Side-chain replacements in an antibody Fv modeled against ribosomal protein uL5A

The target is the eukaryotic large ribosomal subunit protein uL5A, with the sequence: MSAKAQNPMRDLKIEKLVLNISVGESGDRLTRASKVLEQLSGQTPVQSKARYTVRTFGIRRNEKIAVHVTVRGPKAEEILERGLKVKEYQLRDRNFSATGNFGFGIDEHIDLGIKYDPSIGIFGMDFYVVMNRPGARVTRRKRCKGTVGNSHKTTKEDTVSWFKQKYDADVLDK

The starting Fv, numbered sequentially along each of its heavy and light chains, is: VH: EVQLQESGPSLVKPSQTLSLTCSVTGDSLTRNIWNWIRKFPGNKLEYMGYIVFNGQTGYNPSLESRISITRDTSKNQYYLQLNSVTTEDTATYFCARGDSDGTMQYWGQGTTLTVSS VL: QAVVTQESALTTSPGETVTLTCRSSTGAVTDGHRVNWVQEKPDHLFTGLIGGTSNRLPGVPARFSGSLIGDKAALTITGAQTEDEAIYFCALGIKYSVVFGGGTKLTVL

All structures here are computed, and every effect on binding is a prediction drawn from them rather than a measurement.

In the first trial, heavy N54→K in CDR-H2 is predicted to disfavor binding relative to the parent sequence, meaning the best design so far, here the starting Fv. Heavy N54 forms a hydrogen bond with target D111, whereas the lysine only rests against that residue. Heavy F53 also loses contact with target I110 and I122, and heavy Y50 with target P118, although heavy D101 gains a salt bridge to target R32. A lysine beside an aspartate looks attractive, but no salt bridge forms between them, and the longer side chain probably disturbs the neighboring packing. The replacement is dropped.

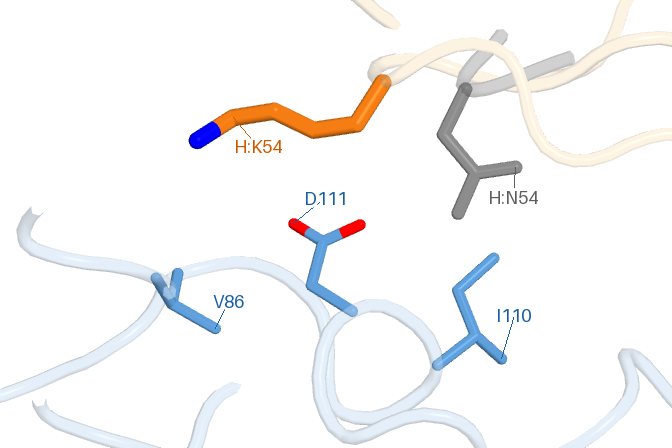
Heavy N54→K near target V86, I110 and D111, with the old side chain in gray, the new one in orange and target residues in blue. Only one of the repeated predictions is pictured each time, with dashes for its possible hydrogen bonds; a bond that most other predictions lack is treated as absent in the text.

The modeled interface after heavy Y50→M / heavy S100→K in trial 2 is plausibly more stable. In CDR-H2, methionine gives up the tyrosine's hydrogen bond to the backbone of target Y116 but still lies against target Y116 and P118, whose rings suit a flexible, nonpolar partner. In CDR-H3, the backbone hydrogen bond between heavy S100 and target I122 disappears, and the lysine only grazes target E108 and I122. Its charge may complement E108, but these contacts do not readily explain the gain, and neither replacement can be credited alone. Both enter the parent sequence.

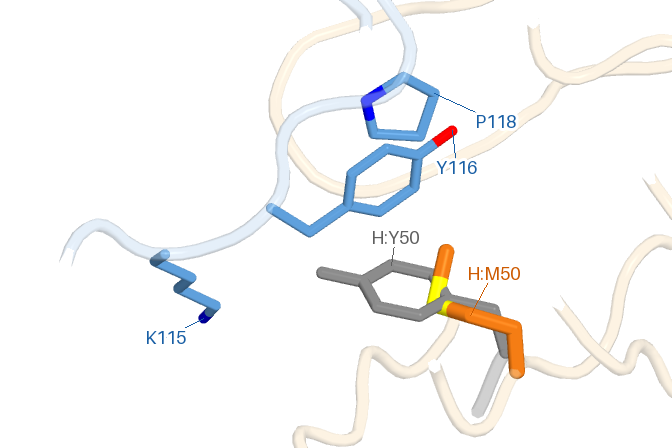
Heavy Y50→M with target K115, Y116 and P118.

Trial 3 introduces heavy D101→S in CDR-H3, and the result is no appreciable shift in predicted binding. Although heavy D101 forms a salt bridge with target R29 in the starting Fv, it has no persistent contact in the current parent sequence, and neither does the serine. There is apparently little to lose by removing this charge, and the aspartate stays.

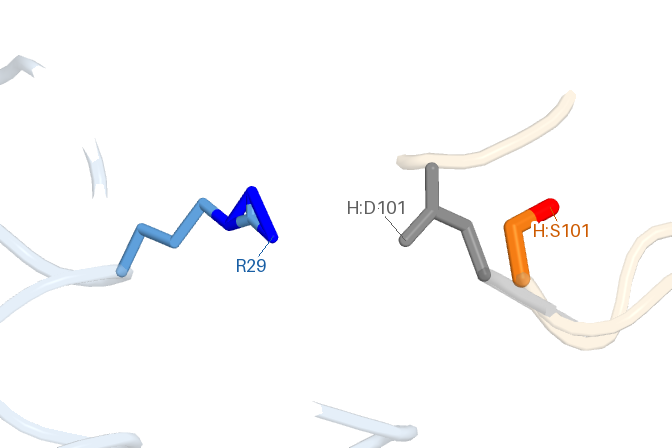
Heavy D101→S with target R29.

Trial 4 considers heavy F53→Y in CDR-H2, and the computed affinity is neither clearly raised nor lowered. The phenylalanine ring sits against target E108, I110 and I122. Tyrosine keeps the contacts with E108 and I110, and touches and hydrogen bonds to target D111, but no longer reaches I122. The polar gain may simply offset the lost hydrophobic contact. The parent sequence retains phenylalanine.

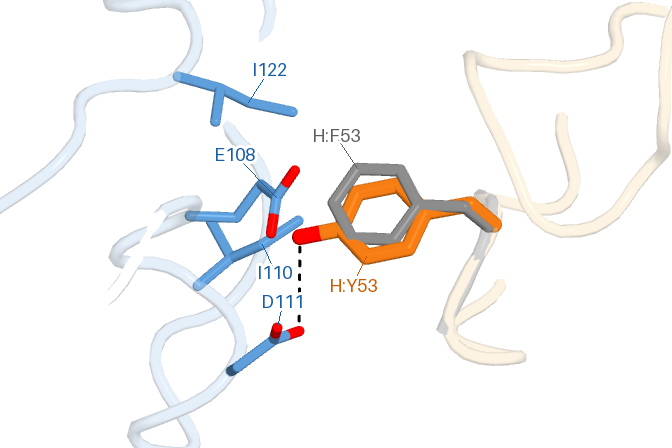
Heavy F53→Y with target E108, I110, D111 and I122.

Once heavy Q56→R is in the sequence, in trial 5, affinity is expected to be much lower. This CDR-H2 glutamine hydrogen bonds to the backbone of target I110, I114 and Y116. Arginine loses all of these bonds and merely leans on target G113, while light K95 loses contact with target D117. New contacts from heavy I33 and K100 to target I122, and from heavy V52 to target I110, do not compensate. The glutamine amide can both donate and accept hydrogen bonds, and it likely fits this stretch of backbone in a way that the longer, donor-only arginine cannot. Glutamine is kept.

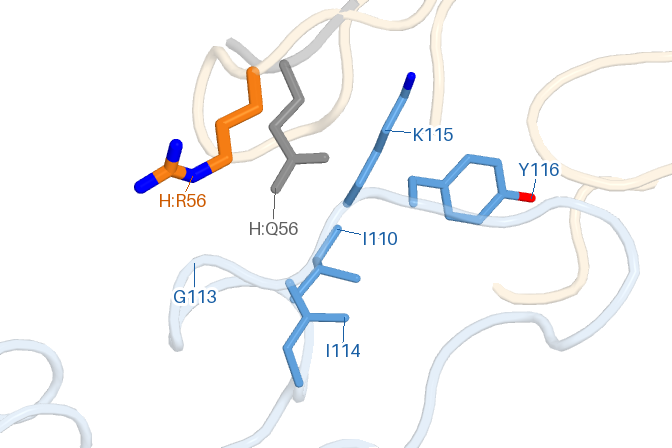
Heavy Q56→R with target I110, G113, I114, K115 and Y116.

Carrying heavy I33→L / light I94→R, the modeled complex of trial 6 appears less stable than that of the parent sequence. In CDR-H1, leucine contacts target Y116 just as isoleucine does. In CDR-L3, arginine, like the isoleucine before it, only brushes target D117, P118 and S119, and forms no salt bridge with the aspartate. The essentially unchanged contacts neither explain the decline nor show which replacement causes it. Neither is adopted.

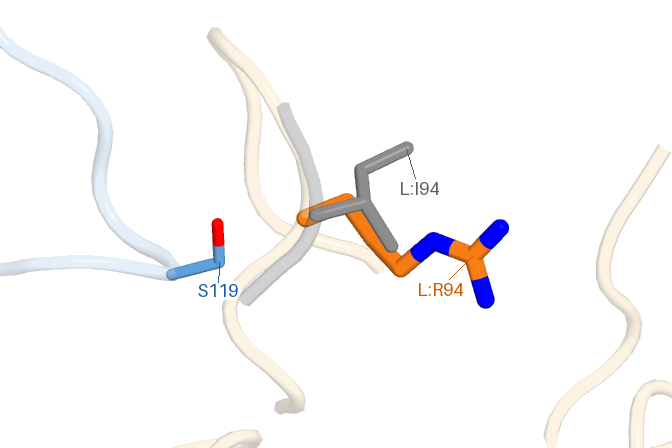
Light I94→R with target S119.

In trial 7, light D31→E in CDR-L1 has a neutral influence on predicted binding. Both side chains lie against target D28, and the only gain elsewhere is a contact between heavy K100 and target I122. Lengthening the side chain leaves an acid next to an acid, so the local chemistry changes little. The parent sequence is unchanged.

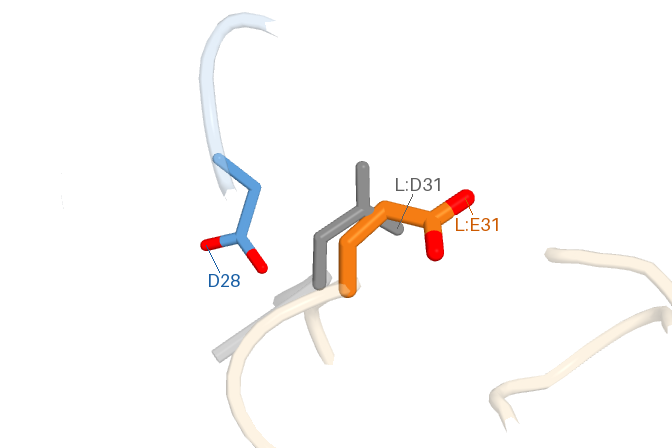
Light D31→E with target D28.

After heavy M50→Y / light S97→T in trial 8, the computed interface is plausibly less stable. The restored tyrosine recovers its hydrogen bond to the backbone of target Y116 but lacks the methionine's contact with target P118. In CDR-L3, threonine touches P118 as lightly as serine does. Elsewhere, heavy K100 gains a backbone hydrogen bond with target I122, light R34 gains contact with target I120, and light K95 loses target D117. The added hydrogen bonds do not yield a better design, which suggests that nonpolar fit at heavy position 50 may matter more, although the paired replacement leaves this uncertain. Both are discarded.

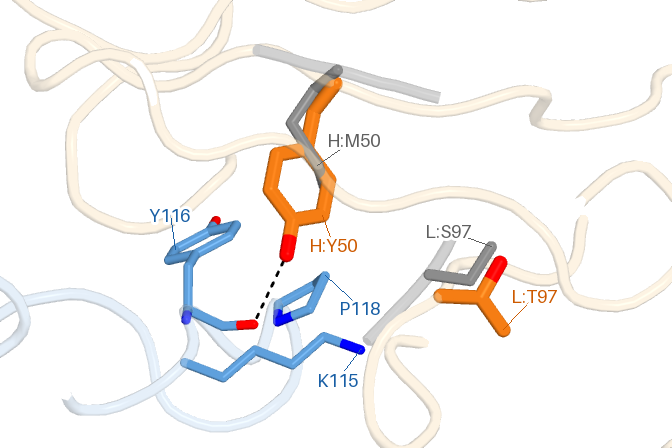
Heavy M50→Y / light S97→T with target K115, Y116 and P118.

Introducing light I94→T / light Y96→L into CDR-L3 in trial 9 gives a decline in predicted binding. Light Y96 lies along target K115, Y116 and D117, and its backbone hydrogen bonds to D117. Leucine holds no lasting contact, and light V98 also comes away from target P118. The threonine at light position 94 adds a backbone-to-backbone hydrogen bond with target S119. Loss of the broad aromatic surface is the likelier cause of the decline, but the replacements are not tested separately. Neither is carried forward.

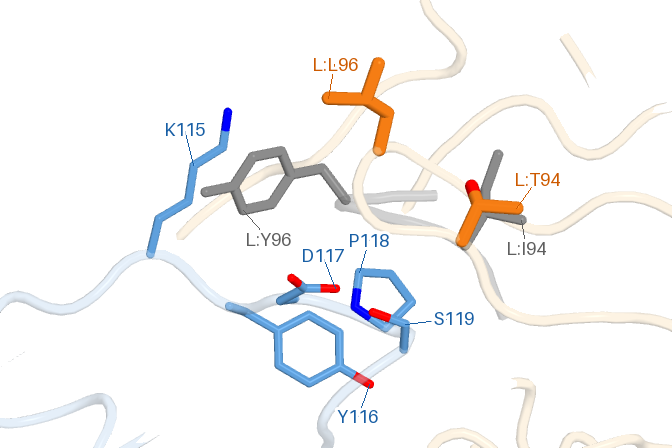
Light I94→T / light Y96→L with target K115, Y116, D117, P118 and S119.

Trial 10 considers heavy F53→Y / light D31→Q, which leaves the modeled affinity about level with the parent sequence. The tyrosine now hydrogen bonds to both target E108 and D111, and again gives up target I122. The glutamine rests against target D28 as the aspartate does. Since the tyrosine alone is neutral in trial 4, removing the negative charge beside D28 appears to bring little benefit. The parent sequence stays as it is.

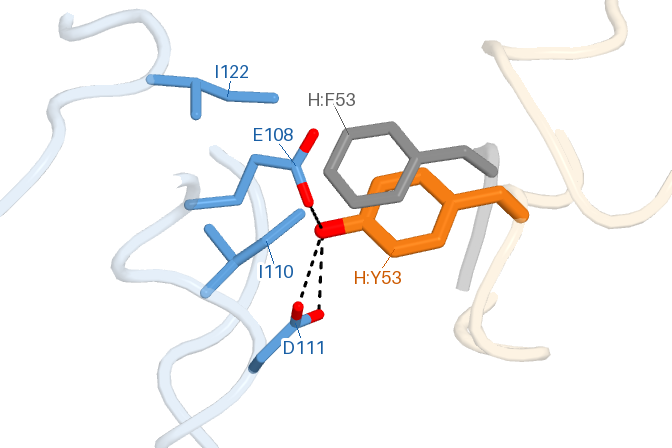
Heavy F53→Y with target E108, I110, D111 and I122.

With light R34→G in CDR-L1, in trial 11, affinity is predicted to be higher. The arginine contacts target R32, S119 and G121, but it places a positive charge close to target R29 and R32. Glycine removes that charge and makes only slight contact with target P118 and S119. Heavy D101 now forms a salt bridge with target R32, and heavy K100 lies against target I122 with a backbone hydrogen bond to it. Heavy Q56 loses its bond to target I110, and light K95 and Y96 lose, respectively, a contact and a backbone hydrogen bond with target D117. Relief of charge repulsion is a reasonable explanation for the net gain, perhaps helped by the space freed. Light G34 joins the parent sequence.

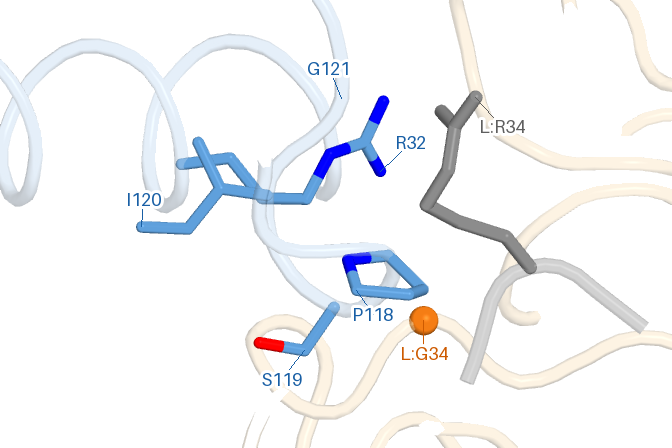
Light R34→G with target R32, P118, S119, I120 and G121.

With heavy M50→K / heavy D101→N, the predicted complex of trial 12 appears far less stable than that of the new parent sequence. Lysine keeps contact with target Y116 but loses P118, and puts a charge where a nonpolar side chain was. Asparagine forfeits the salt bridges to target R29 and R32 and makes only glancing contacts. Light D31 and G32 also lose their hydrogen bonds to target T31 and K35. Heavy Q56 gains contact with target K115 and heavy G102 a backbone hydrogen bond to target Y116, suggesting a shifted fit. This trial cannot apportion the loss between the replacements, and both are rejected.

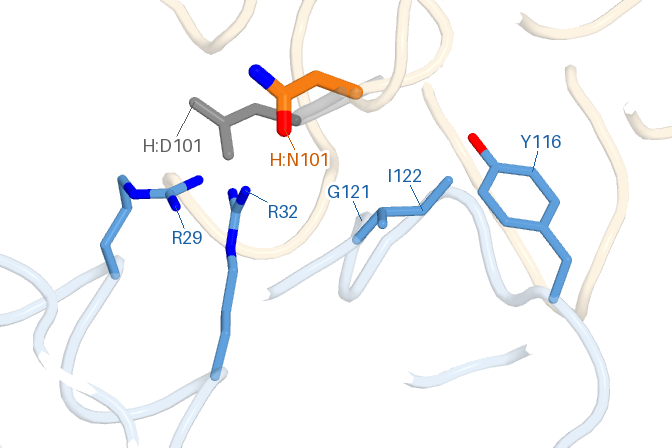
Heavy D101→N with target R29, R32, Y116, G121 and I122.

In trial 13, light S97→T on its own is computed to have a neutral influence on binding. Either side chain lies at the fringe of target P118, so the extra methyl group has little to act on. This points to heavy M50→Y as the source of the decline in trial 8, with the caveat that the parent sequence has since changed. Serine is retained.

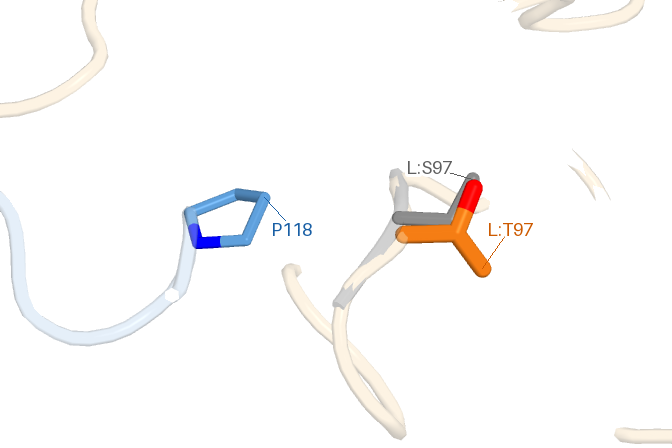
Light S97→T with target P118.

The modeled interface after light G93→R in trial 14 is plausibly much less stable. This CDR-L3 glycine only skims target S119, while arginine presses against target P118. The backbones of light G32 and Y96 gain hydrogen bonds to target D28 and D117, respectively. However, the salt bridge from heavy D101 to target R32 is lost, as are the hydrogen bonds from heavy K100 to target I122 and from light D31 to target T31. Losses in both chains suggest that the large side chain pushes the target out of position. The replacement is not kept.

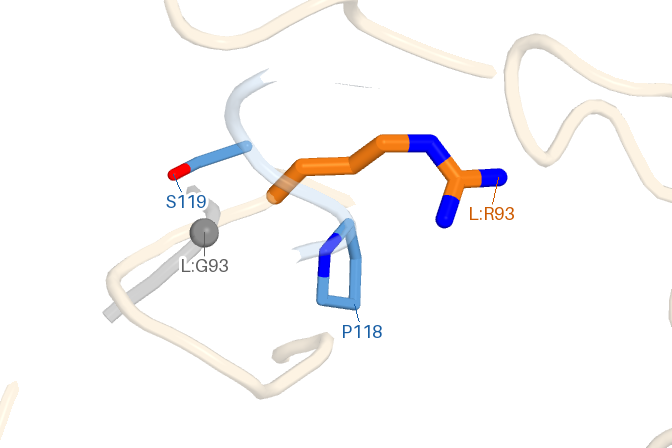
Light G93→R with target P118 and S119.

Trial 15 introduces light G93→K, and what follows is a large decline in predicted binding. Lysine also meets target P118, and light Y96 again gains its backbone hydrogen bond to target D117. Heavy D101 again loses target R32, and light D31 separates from target T31. Both replacements at this position are long and basic, so crowding, repulsion from the nearby target arginines, or both could be responsible. Glycine remains.

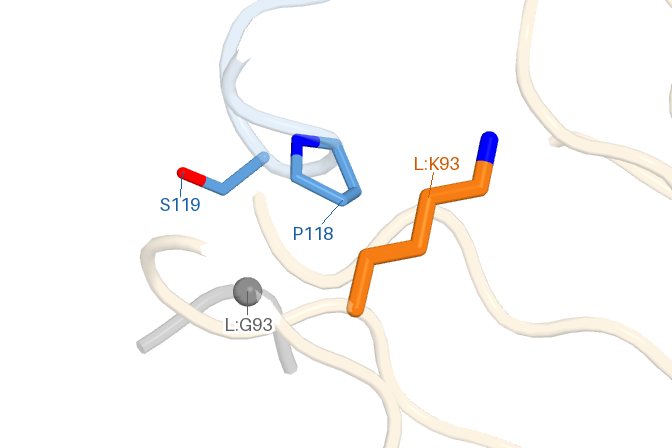
Light G93→K with target P118 and S119.

Trial 16 considers heavy D101→A, and the expected affinity is essentially neither raised nor lowered. Alanine gives up the salt bridges to target R29 and R32, leaving a hydrogen bond from its backbone to R32. The salt bridges thus seem to contribute little overall, perhaps because pairing charges costs them their hydration. This makes heavy M50→K the stronger suspect in trial 12, though asparagine need not behave like alanine. It also suggests that the gain in trial 11 does not rest on the new salt bridge. The aspartate is kept.

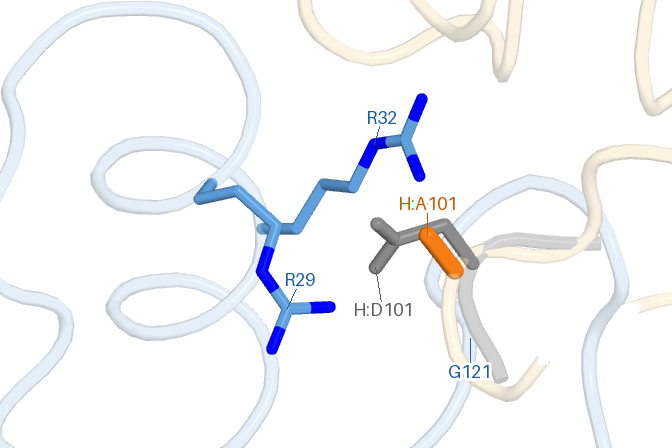
Heavy D101→A with target R29, R32 and G121.

The best design overall comes from trial 11 and carries heavy Y50→M / heavy S100→K / light R34→G. It is predicted to bind far better than the starting Fv, and its interface is modeled with confidence. Its sequence is: VH: EVQLQESGPSLVKPSQTLSLTCSVTGDSLTRNIWNWIRKFPGNKLEYMGMIVFNGQTGYNPSLESRISITRDTSKNQYYLQLNSVTTEDTATYFCARGDKDGTMQYWGQGTTLTVSS VL: QAVVTQESALTTSPGETVTLTCRSSTGAVTDGHGVNWVQEKPDHLFTGLIGGTSNRLPGVPARFSGSLIGDKAALTITGAQTEDEAIYFCALGIKYSVVFGGGTKLTVL

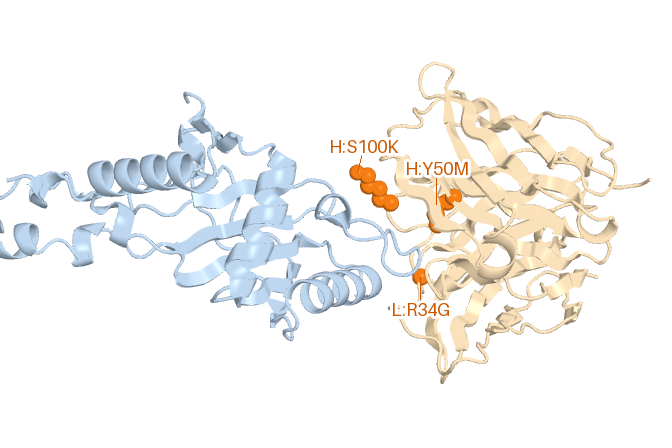
The whole final complex, with the target in pale blue, the Fv in pale orange and the side chains that differ from the start as orange spheres.

Against this target, the predictions favor a binder that closely covers the loop from target I114 to I122. Nonpolar heavy I33, M50 and V52 meet target Y116, heavy M50 and light V98 meet target P118, and aromatic light Y96 lies along target K115 and D117. Heavy position 56 is best served by glutamine, which bonds to the backbone of target I114 and Y116. Heavy position 53 accepts phenylalanine or tyrosine beside target E108 and I110. In the final model, heavy K100 forms a salt bridge with target E108 and a backbone hydrogen bond with target I122, though its own contribution is never isolated.

On the helical surface from target D28 to K35, light D31, G32 and T53 supply hydrogen bonds, and heavy D101 pairs with target R29 and R32. Replacements at light position 31, and serine or alanine at heavy position 101, change little, so avoiding repulsion appears more useful here than adding charge pairs. The predictions favor glycine at light positions 34 and 93. They disfavor long, basic side chains at those sites, at heavy positions 54 and 56, and probably at heavy position 50.